Researcher: The binder covers a patch of strand and loop on ketohydroxyglutarate aldolase from Mycobacteriales, possibly one domain of the enzyme. It is an antibody Fv.

Target: MPDITLTVADDHLANIAAVADAARAAGMRVDQVLDQVGVICGSASDDCASTLRDLDGVDAVEAAATFRLPPPDSRVQ

Starting design: VH: QVQLVQSGAEVKKPGSSVKVSCKASGYNFLLYIINWVRQAPGQGLEWMGRIIVIRDRTDYNGKFKGRVTITADKSTSTAYMELSSLRSEDTAVYYCARSDDDYSYFDYWGQGTLVTVSS VL: DIVMTQTPLSLPVTPGEPASISCRSSKSVENSNGYNNFYWYLQKPGQSPQLLIYQISNLFSGVPDRFSGSGSGTDFTLKISRVEAEDVGVYYCAQYNGATITFGGGTKVEIK

Predicted starting complex, target first:
């Protein structure tokens, strides 16, 4: 499944956890929720990505760059 | 390999402004926060402010009230800090530092930019 | 505003001996929501600062295990079990209160 990034709408930032829950229910594997940045990172099929674009609180669904979840405290590991 | 590379040293006159750049590479610039920290000669670290890049949202240390402007250019992965109305006590090394969303620690730092304010 | 007070200001050490640095915050740092926003940084001579410890006691990647952090509430301690020559520099505690980041005044560790 391709890596994707959801950009969360400004008016949903305070409840980004609910947006992440809805994304999981739609079939997204959520790897990381960036509360301050307002982004949900993970992976989804092309069909799932289409559904994700229609969720309340999702402004954009984009193919992620080549980055995956970094180690939580690594500098170059 | 994450890198933050800052612009070169500057010599400025009192009352002028300086704009220091911080070019990021080796990671997704939009997903992280850029902080600015300064250090006067022989003194400690002083946090100046930050930018949440993808939101274009800034938070400032109130001690700098109205003199600091932090911006970012998403297309060049570069953050900027501009300090206006310079005084001799603004002579310092200025650092940019990356923080993530979760831990808020500064894991990568730029090399520092010396700004000297002298008559 | 939170004030971070480090002691001592200067710490001459003999290689191989332990060292201890204290940091006191004017307000409690403890956070029941899963984040302890307290850090230790080291600035070696002529270098940019580097992270040593986050969340009071977690060693950052690549930091030797002779470093340890402890504390709660307003009182925090960094310990070096056996000082090495490469450990010289200025140590800073820091905190993030959800709005601003505050550093301590620094503790200079040097070989005597």
């Amino acid at each position: 499944m391709p890596d994707i990034t959801l950009t969360v709408a400004d008016d949903h930032l305070a409840n980004i956890a609910a947006v992440a829950d809805a994304a999981r229910a739609a079939g997204m594997r959520v790897d990381q929720v960036l509360d301050q940045v307002g982004v949900i990172c993970g992976s989804a099929s092309d069909d799932c990505a289409s559904t994700l674009r229609d969720l309340d609180g999702v402004d954009a669904v984009e193919a992620a760059a080549t980055f995956r979840l970094p180690p939580p405290d690594s500098r170059v590991q | 390999q994450v890198q933050l590379v800052q612009s070169g040293a500057e010599v400025k006159k009192p009352g002028s402004s300086v704009k220091v750049s911080c070019k990021a590479s080796g990671y997704n610039f939009l997903l992280y926060i850029i902080n600015w920290v300064r250090q006067a000669p022989g003194q400690g670290l002083e946090w100046m402010g930050r930018i949440i890049v993808i939101r274009d949202r800034t938070d400032y240390n109130g001690k700098f009230k109205g003199r600091v402007t932090i911006t970012a250019d998403k297309s060049t992965s570069t953050a900027y800090m501009e300090l206006s109305s310079l005084r001799s006590e603004d002579t310092a090394v200025y650092y940019c530092a990356r923080s993530d969303d979760d831990y808020s620690y500064f894991d990568y730092w730029g090399q520092g930019t010396l700004v000297t304010v002298s008559s | 505003d939170i004030v971070m007070t480090q002691t001592p200001l200067s710490l001459p050490v003999t290689p191989g001996e332990p060292a201890s640095i204290s940091c006191r915050s004017s307000k409690s740092v403890e956070n029941s929501n899963g984040y302890n926003n307290f850090y230790w940084y080291l600035q070696k001579p002529g270098q940019s600062p580097q992270l040593l410890i986050y969340q009071i006691s977690n060693l950052f990647s690549g930091v030797p295990d002779r470093f340890s952090g402890s504390g709660s509430g307003t009182d925090f301690t960094l310990k070096i079990s056996r000082v090495e020559a490469e450990d010289v520099g200025v140590y800073y505690c820091a905190q993030y209160n959800g709005a601003t980041i505050t550093f301590g005044g620094g503790t200079k560790v040097e070989i005597k």

What does that surface offer?

Modeller: It centres on L34, D35, Q36 and V37, mixing hydrophobic side chains with polar groups, with D10 and F67 on the flanks. Residues without a prefix are the target's; H: and L: mark the heavy and light chains, each numbered sequentially. Every structure and outcome here is a model's prediction, plausible but untested. Each variant is built on the baseline, the best design so far, and compared with it.

Researcher: What does H:Y108R/L:L59Q/L:S61E do?

Modeller: It is predicted to be tolerated, and the baseline stays. None of the original residues, in CDR-H3 and CDR-L2, holds a steady contact. The pose shifts and H:R108 comes near the like charge of R75, with no evident net cost.

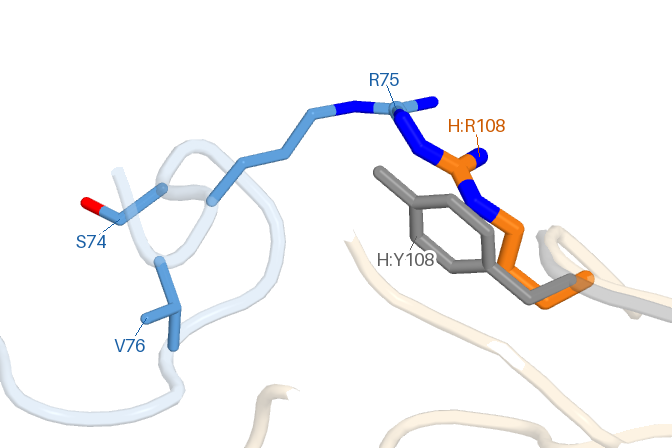
H:Y108R with target S74, R75 and V76; in close-ups, old side chains are gray, new ones orange and target residues blue. Dashes in these pictures mark polar contacts in a single prediction; only those that persist from model to model count as bonds in the text.

Researcher: And H:D101L/H:D107N, in CDR-H3?

Modeller: Predicted affinity is about unchanged, so neither is kept. H:D101 lies against L34 through V37 and hydrogen-bonds to the backbone of D35, Q36 and V37. Leucine retains only the L34 contact and a main-chain bond to Q36, and H:R50 loses its bond to Q36. Removing a negative charge beside D35, or new packing of H:I33 on V37, may compensate. H:107 makes no steady contact either way.

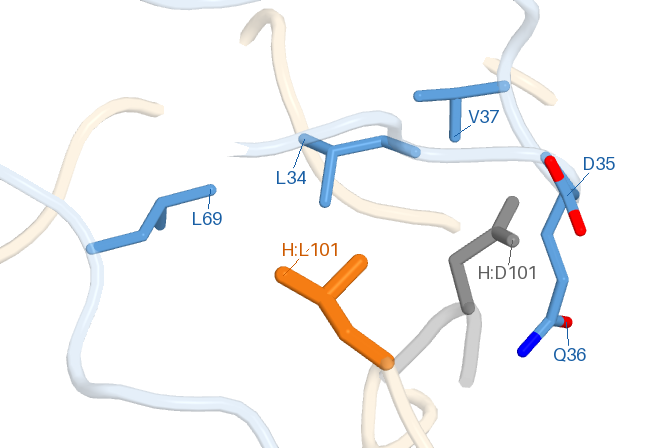
H:D101L with target L34 through V37 and L69.

Researcher: How does H:I33T/L:Y54H fare?

Modeller: It is predicted to be severely damaging and is discarded. H:I33 in CDR-H1 rests against Q36, while framework residue L:Y54 only grazes D73. No reliable pose emerges. A smaller, polar threonine may support Q36 poorly, but the mutations cannot be separated.

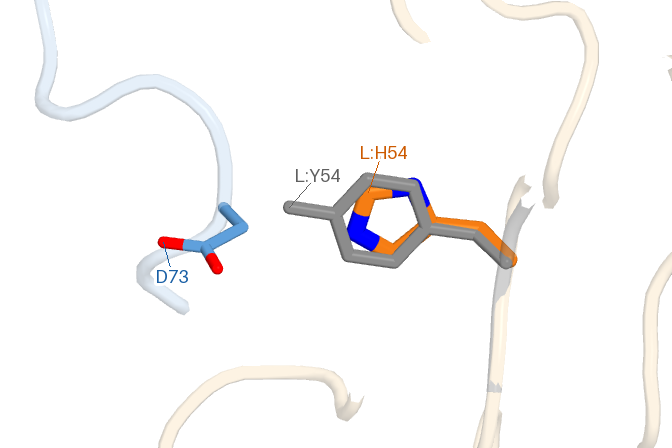
L:Y54H near target D73, overlaid on the baseline pose.

Researcher: What about H:N28F/H:I52M?

Modeller: Predicted affinity decreases sharply, so the baseline stands. H:N28 in CDR-H1 meets F67, and H:I52 in CDR-H2 lies against Q36 and V37. The model cannot place this variant with confidence. Phenylalanine's bulk or the loss of isoleucine's branched shape could be responsible.

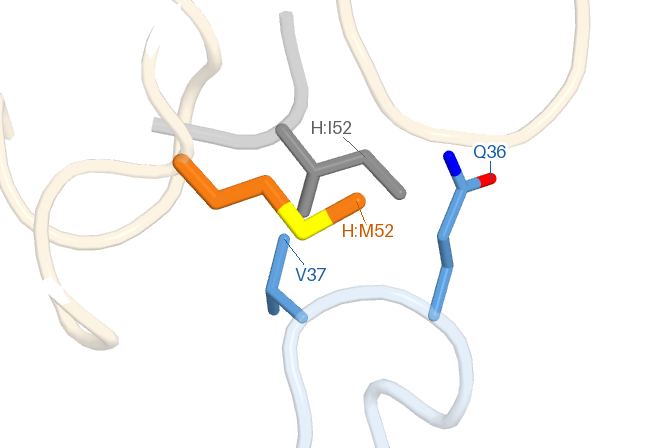
H:I52M with target Q36 and V37.

Researcher: What happens with H:V53P/L:N33K?

Modeller: This is expected to help greatly and becomes the baseline. L:N33 in CDR-L1 has no steady partner, whereas lysine's long, positive side chain forms a salt bridge with D35. That is the likeliest reason. H:53 stays off the target, though proline might also contribute by stiffening CDR-H2.

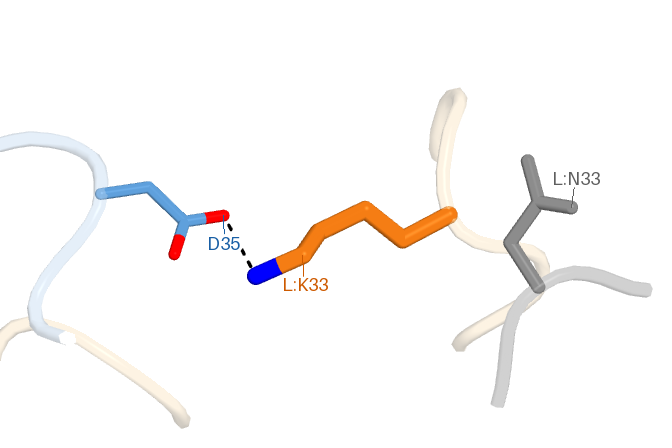
L:N33K with target D35, the old binder overlaid on the new pose.

Researcher: And H:G26Y/H:N28A, in CDR-H1?

Modeller: Predicted affinity increases, and both are carried forward. The pose shifts, tyrosine brushes F67 where glycine had no steady contact, and alanine skims F67 just as asparagine does in the baseline. Such faint contacts do not explain the gain.

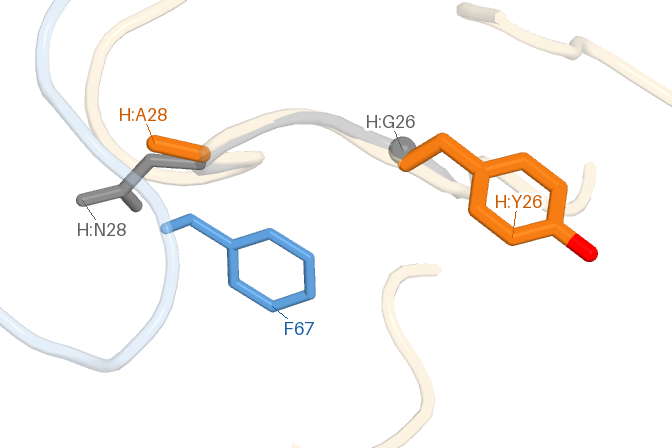
H:G26Y and H:N28A with target F67, the old binder overlaid on the new pose.

Researcher: What comes of H:Y26G/H:S99M/L:T100P?

Modeller: It is predicted to be advantageous and takes over as the baseline. The restored glycine grazes L69 instead of F67, so the tyrosine appears dispensable. In CDR-H3, methionine just reaches Q36, which serine did not, while L:100 in CDR-L3 stays off the target. As the pose adjusts, H:I33 gains packing on V37 and H:I54 loses it. A better fit around Q36 and V37 is plausible, but no single mutation can take the credit.

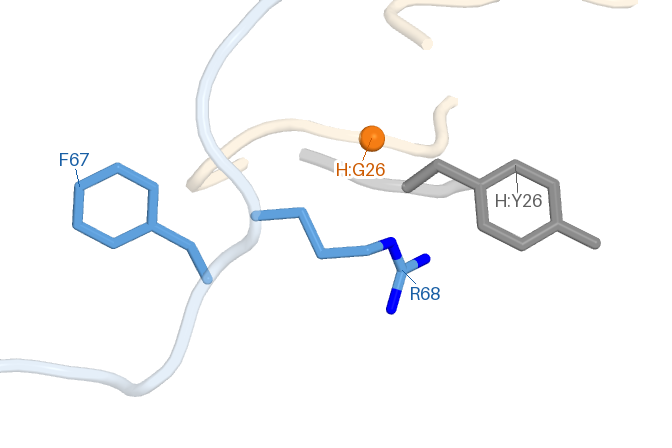
H:Y26G with target F67 and R68.

Researcher: How about H:I33V/H:R55G/H:D107A?

Modeller: Expect it to hurt badly; it is dropped. H:R55 in CDR-H2 hydrogen-bonds to the backbone of V8, V37 and G38, pairs with D10, and lies against L13 and V37. Glycine has no side chain for any of this, and valine shortens H:I33 at Q36 and V37. H:D107 has no steady contact to lose. No dependable pose results, and I suspect chiefly the missing arginine.

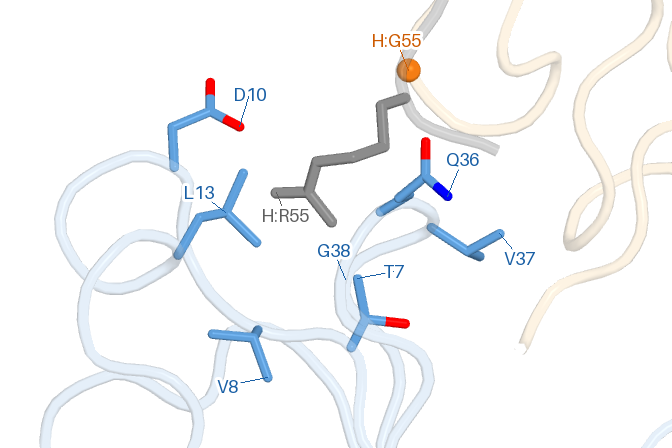
H:R55G with target V8, D10, L13, V37 and G38, overlaid on the baseline pose.

Researcher: What does H:Y108L/L:Y54L/L:Y96F give?

Modeller: A decrease in predicted affinity, so the baseline holds. L:Y96 in CDR-L3 loses its light touch on Q36 on becoming phenylalanine, and H:108 remains out of contact. In a shifted pose, L:L54 and L:N58 meet V76, while L:L59 and L:F60 make main-chain hydrogen bonds to Q77. These additions bring no net benefit, perhaps because they involve the target's C-terminus, and chain ends are often mobile.

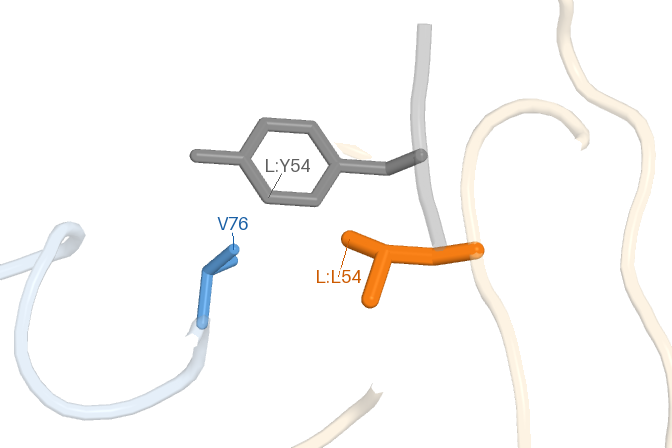
L:Y54L with target V76.

Researcher: And H:M99D/L:K33Y?

Modeller: That pair is predicted to be very damaging and is not kept. Tyrosine gives up the salt bridge to D35, aspartate loses methionine's slight contact with Q36, and the pose moves. Trading a positive charge for a negative one near this acidic loop probably suits it poorly. This supports a role for L:K33 without isolating it.

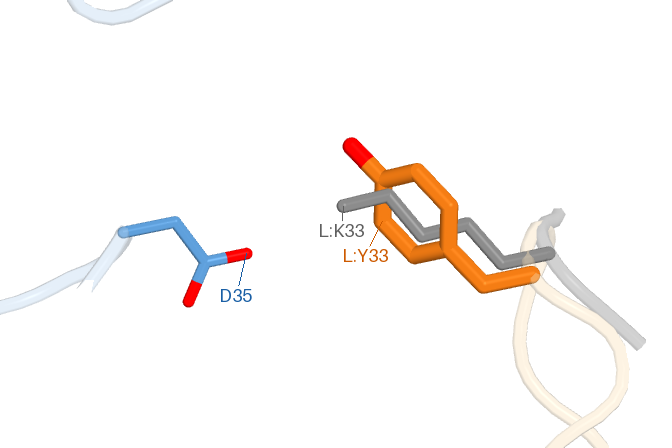
L:K33Y with target D35.

Researcher: What is the outcome for H:R55T/H:D101N/H:Y105W?

Modeller: Predicted affinity decreases steeply, and the baseline remains. Threonine merely grazes T7, with none of arginine's bonds. Asparagine keeps the L34 contact but loses aspartate's hydrogen bonds to the loop, and H:R50 releases Q36 as the pose shifts. H:105 in CDR-H3 has no steady contact before or after. Losing both sets of backbone bonds together is the probable cause.

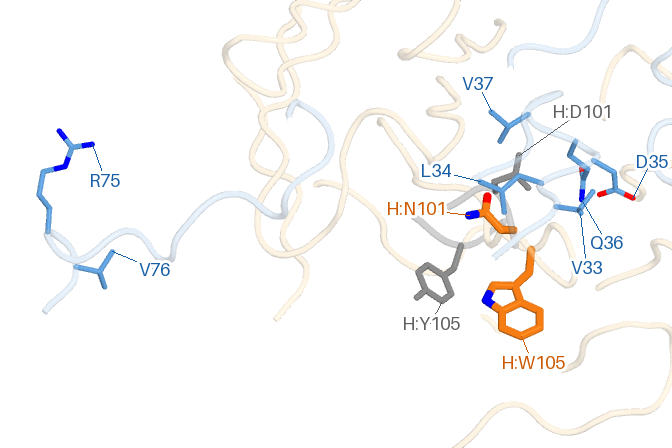
H:D101N and H:Y105W with target V33 through V37, R75 and V76.

Researcher: How does H:G26S/H:Y108A/L:F60I compare?

Modeller: It is expected to hurt and is set aside. Serine loses glycine's faint contact with L69, and the other positions have no steady contact in either form. The pose changes and H:L31 in CDR-H1 leaves C41. The effect may be indirect, since glycine permits unusual backbone angles and aromatic residues can brace loops.

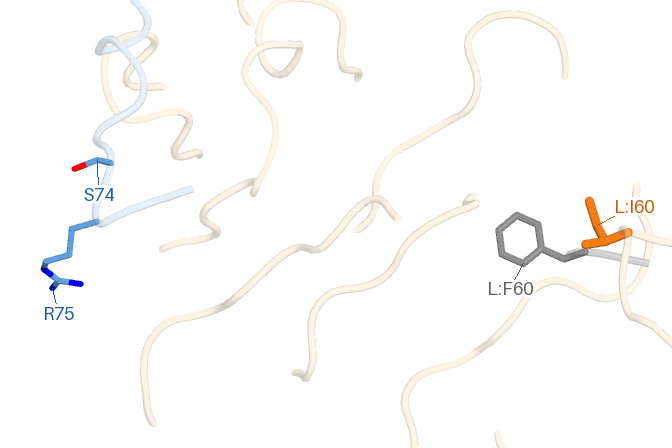
L:F60I with target S74 and R75.

Researcher: And H:Y105R/H:Y108T?

Modeller: Both together are predicted to be tolerated, leaving the baseline as it is. The pose shifts, but neither position engages the target before or after. These tyrosines appear replaceable, at least by these polar residues.

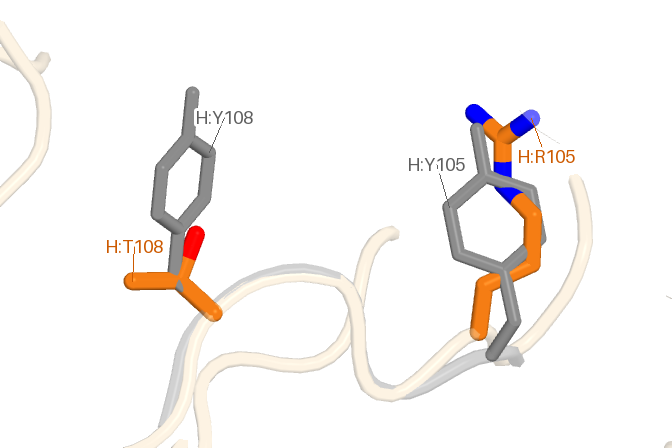
H:Y105R and H:Y108T, the old binder overlaid on the new pose, with no target residue close enough to draw.

Researcher: What about H:I33V/H:R55L/H:Y105S?

Modeller: A large decrease in predicted affinity rules it out. The model finds no trustworthy pose. Leucine is hydrophobic enough for L13 and V37, but cannot supply arginine's hydrogen bonds or its charge for D10. H:Y105 has no steady contact to lose, but H:I33V is again present and may share the blame.

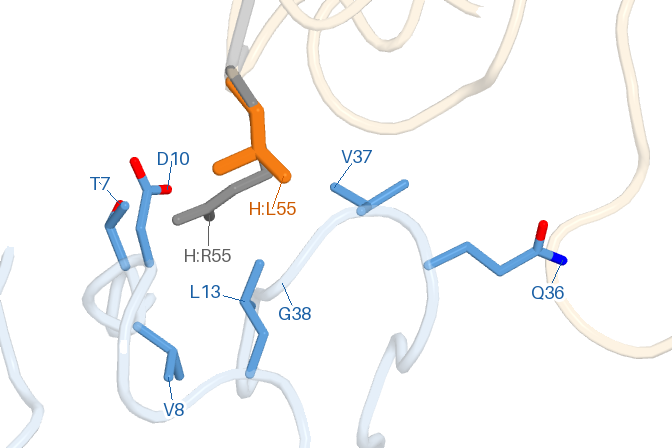
H:R55L with target V8, D10, L13, V37 and G38, overlaid on the baseline pose.

Researcher: What follows from H:L31P/H:D100K/L:S61D?

Modeller: It is predicted to be strongly damaging, so nothing carries over. H:L31 nestles against L34 and C41, whereas proline meets L69 instead. H:100 in CDR-H3 goes from grazing Q36 to grazing P72, and L:D61 newly touches R75. In the altered pose H:I54 regains V37, but H:D101 comes near the like charge of D35. Losing leucine's hydrophobic fit may matter most, though proline could also distort the loop.

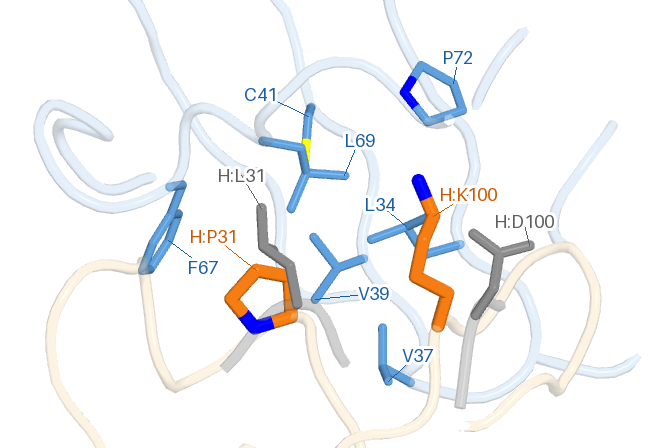
H:L31P and H:D100K with target L34, V39, C41, L69 and P72.

Researcher: And H:D101N/H:Y108M?

Modeller: This is expected to hurt, and the baseline is retained. H:108 stays out of contact. Asparagine touches only L34, possibly because its neutral amide accepts backbone hydrogen bonds less well than a carboxylate. With the shift in pose, H:L31 loses L34 and C41, and H:I33 loses V37. Yet leucine at H:101 is tolerated in the starting design alongside H:D107N, so aspartate's value seems to depend on its surroundings.

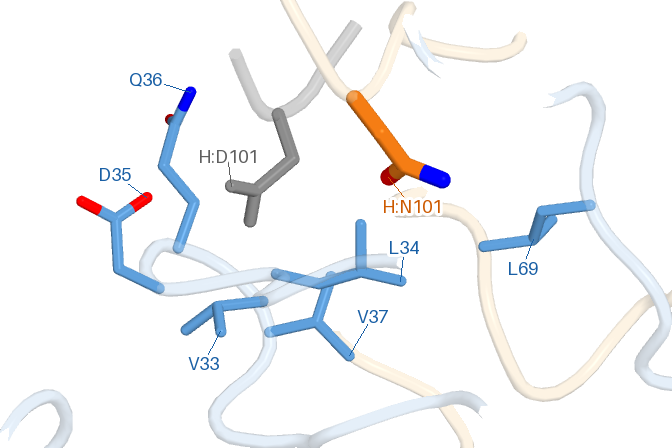
H:D101N with target V33 through V37 and L69.

Researcher: How does H:R55H/H:D101Q do?

Modeller: Predicted affinity decreases greatly, and it is not adopted. Histidine still bonds to the backbone of V37 and G38 but, shorter and mostly neutral, misses V8, D10 and L13. Glutamine retains only L34. H:L31 slides from C41 to V39, H:I33 leaves V37 and H:R50 releases Q36. Polarity alone seems a poor substitute for the original reach and charge.

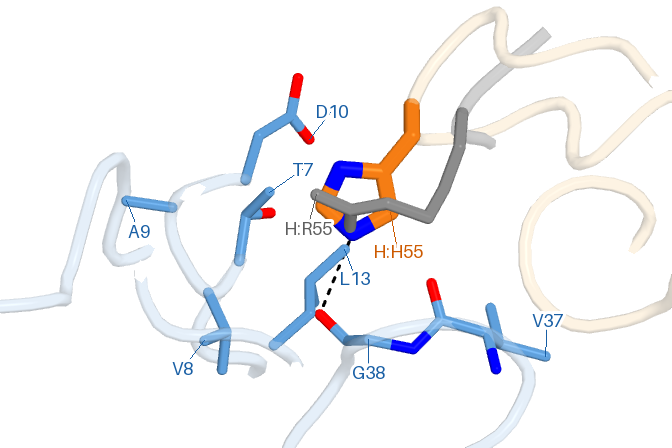
H:R55H with target V8, D10, L13, V37 and G38.

Researcher: Which design is best overall?

Modeller: The one carrying H:N28A/H:V53P/H:S99M/L:N33K/L:T100P, with a confidently modelled interface and much higher predicted affinity than the start.

Its sequence: VH: QVQLVQSGAEVKKPGSSVKVSCKASGYAFLLYIINWVRQAPGQGLEWMGRIIPIRDRTDYNGKFKGRVTITADKSTSTAYMELSSLRSEDTAVYYCARMDDDYSYFDYWGQGTLVTVSS VL: DIVMTQTPLSLPVTPGEPASISCRSSKSVENSKGYNNFYWYLQKPGQSPQLLIYQISNLFSGVPDRFSGSGSGTDFTLKISRVEAEDVGVYYCAQYNGAPITFGGGTKVEIK

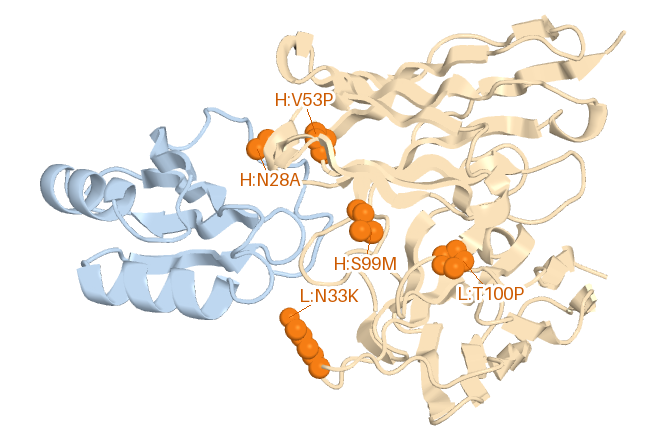
The whole final complex, target pale blue and binder pale orange, with side chains that differ from the start as orange spheres.

Researcher: So what does this target want from a binder?

Modeller: The predictions favor a close grip on L34 through G38, with positive residues meeting the target's aspartates: arginine at H:55 for D10 and the backbone of V8, V37 and G38, and lysine at L:33 for D35. In this design they favor aspartate at H:101 for the loop's backbone, with H:R50 and H:S104 hydrogen-bonding to Q36. Branched hydrophobic side chains complete the fit: H:L31 on L34 and C41, H:I33 on Q36 and V37, H:I52 on V37 and H:I54 on V39.

They disfavor variants that replace H:R55, shrink H:I33, put proline at H:31 or remove L:K33, although each of those changes comes with other mutations. H:105 and H:108 have some freedom, and extra contacts with the target's C-terminus show no predicted benefit.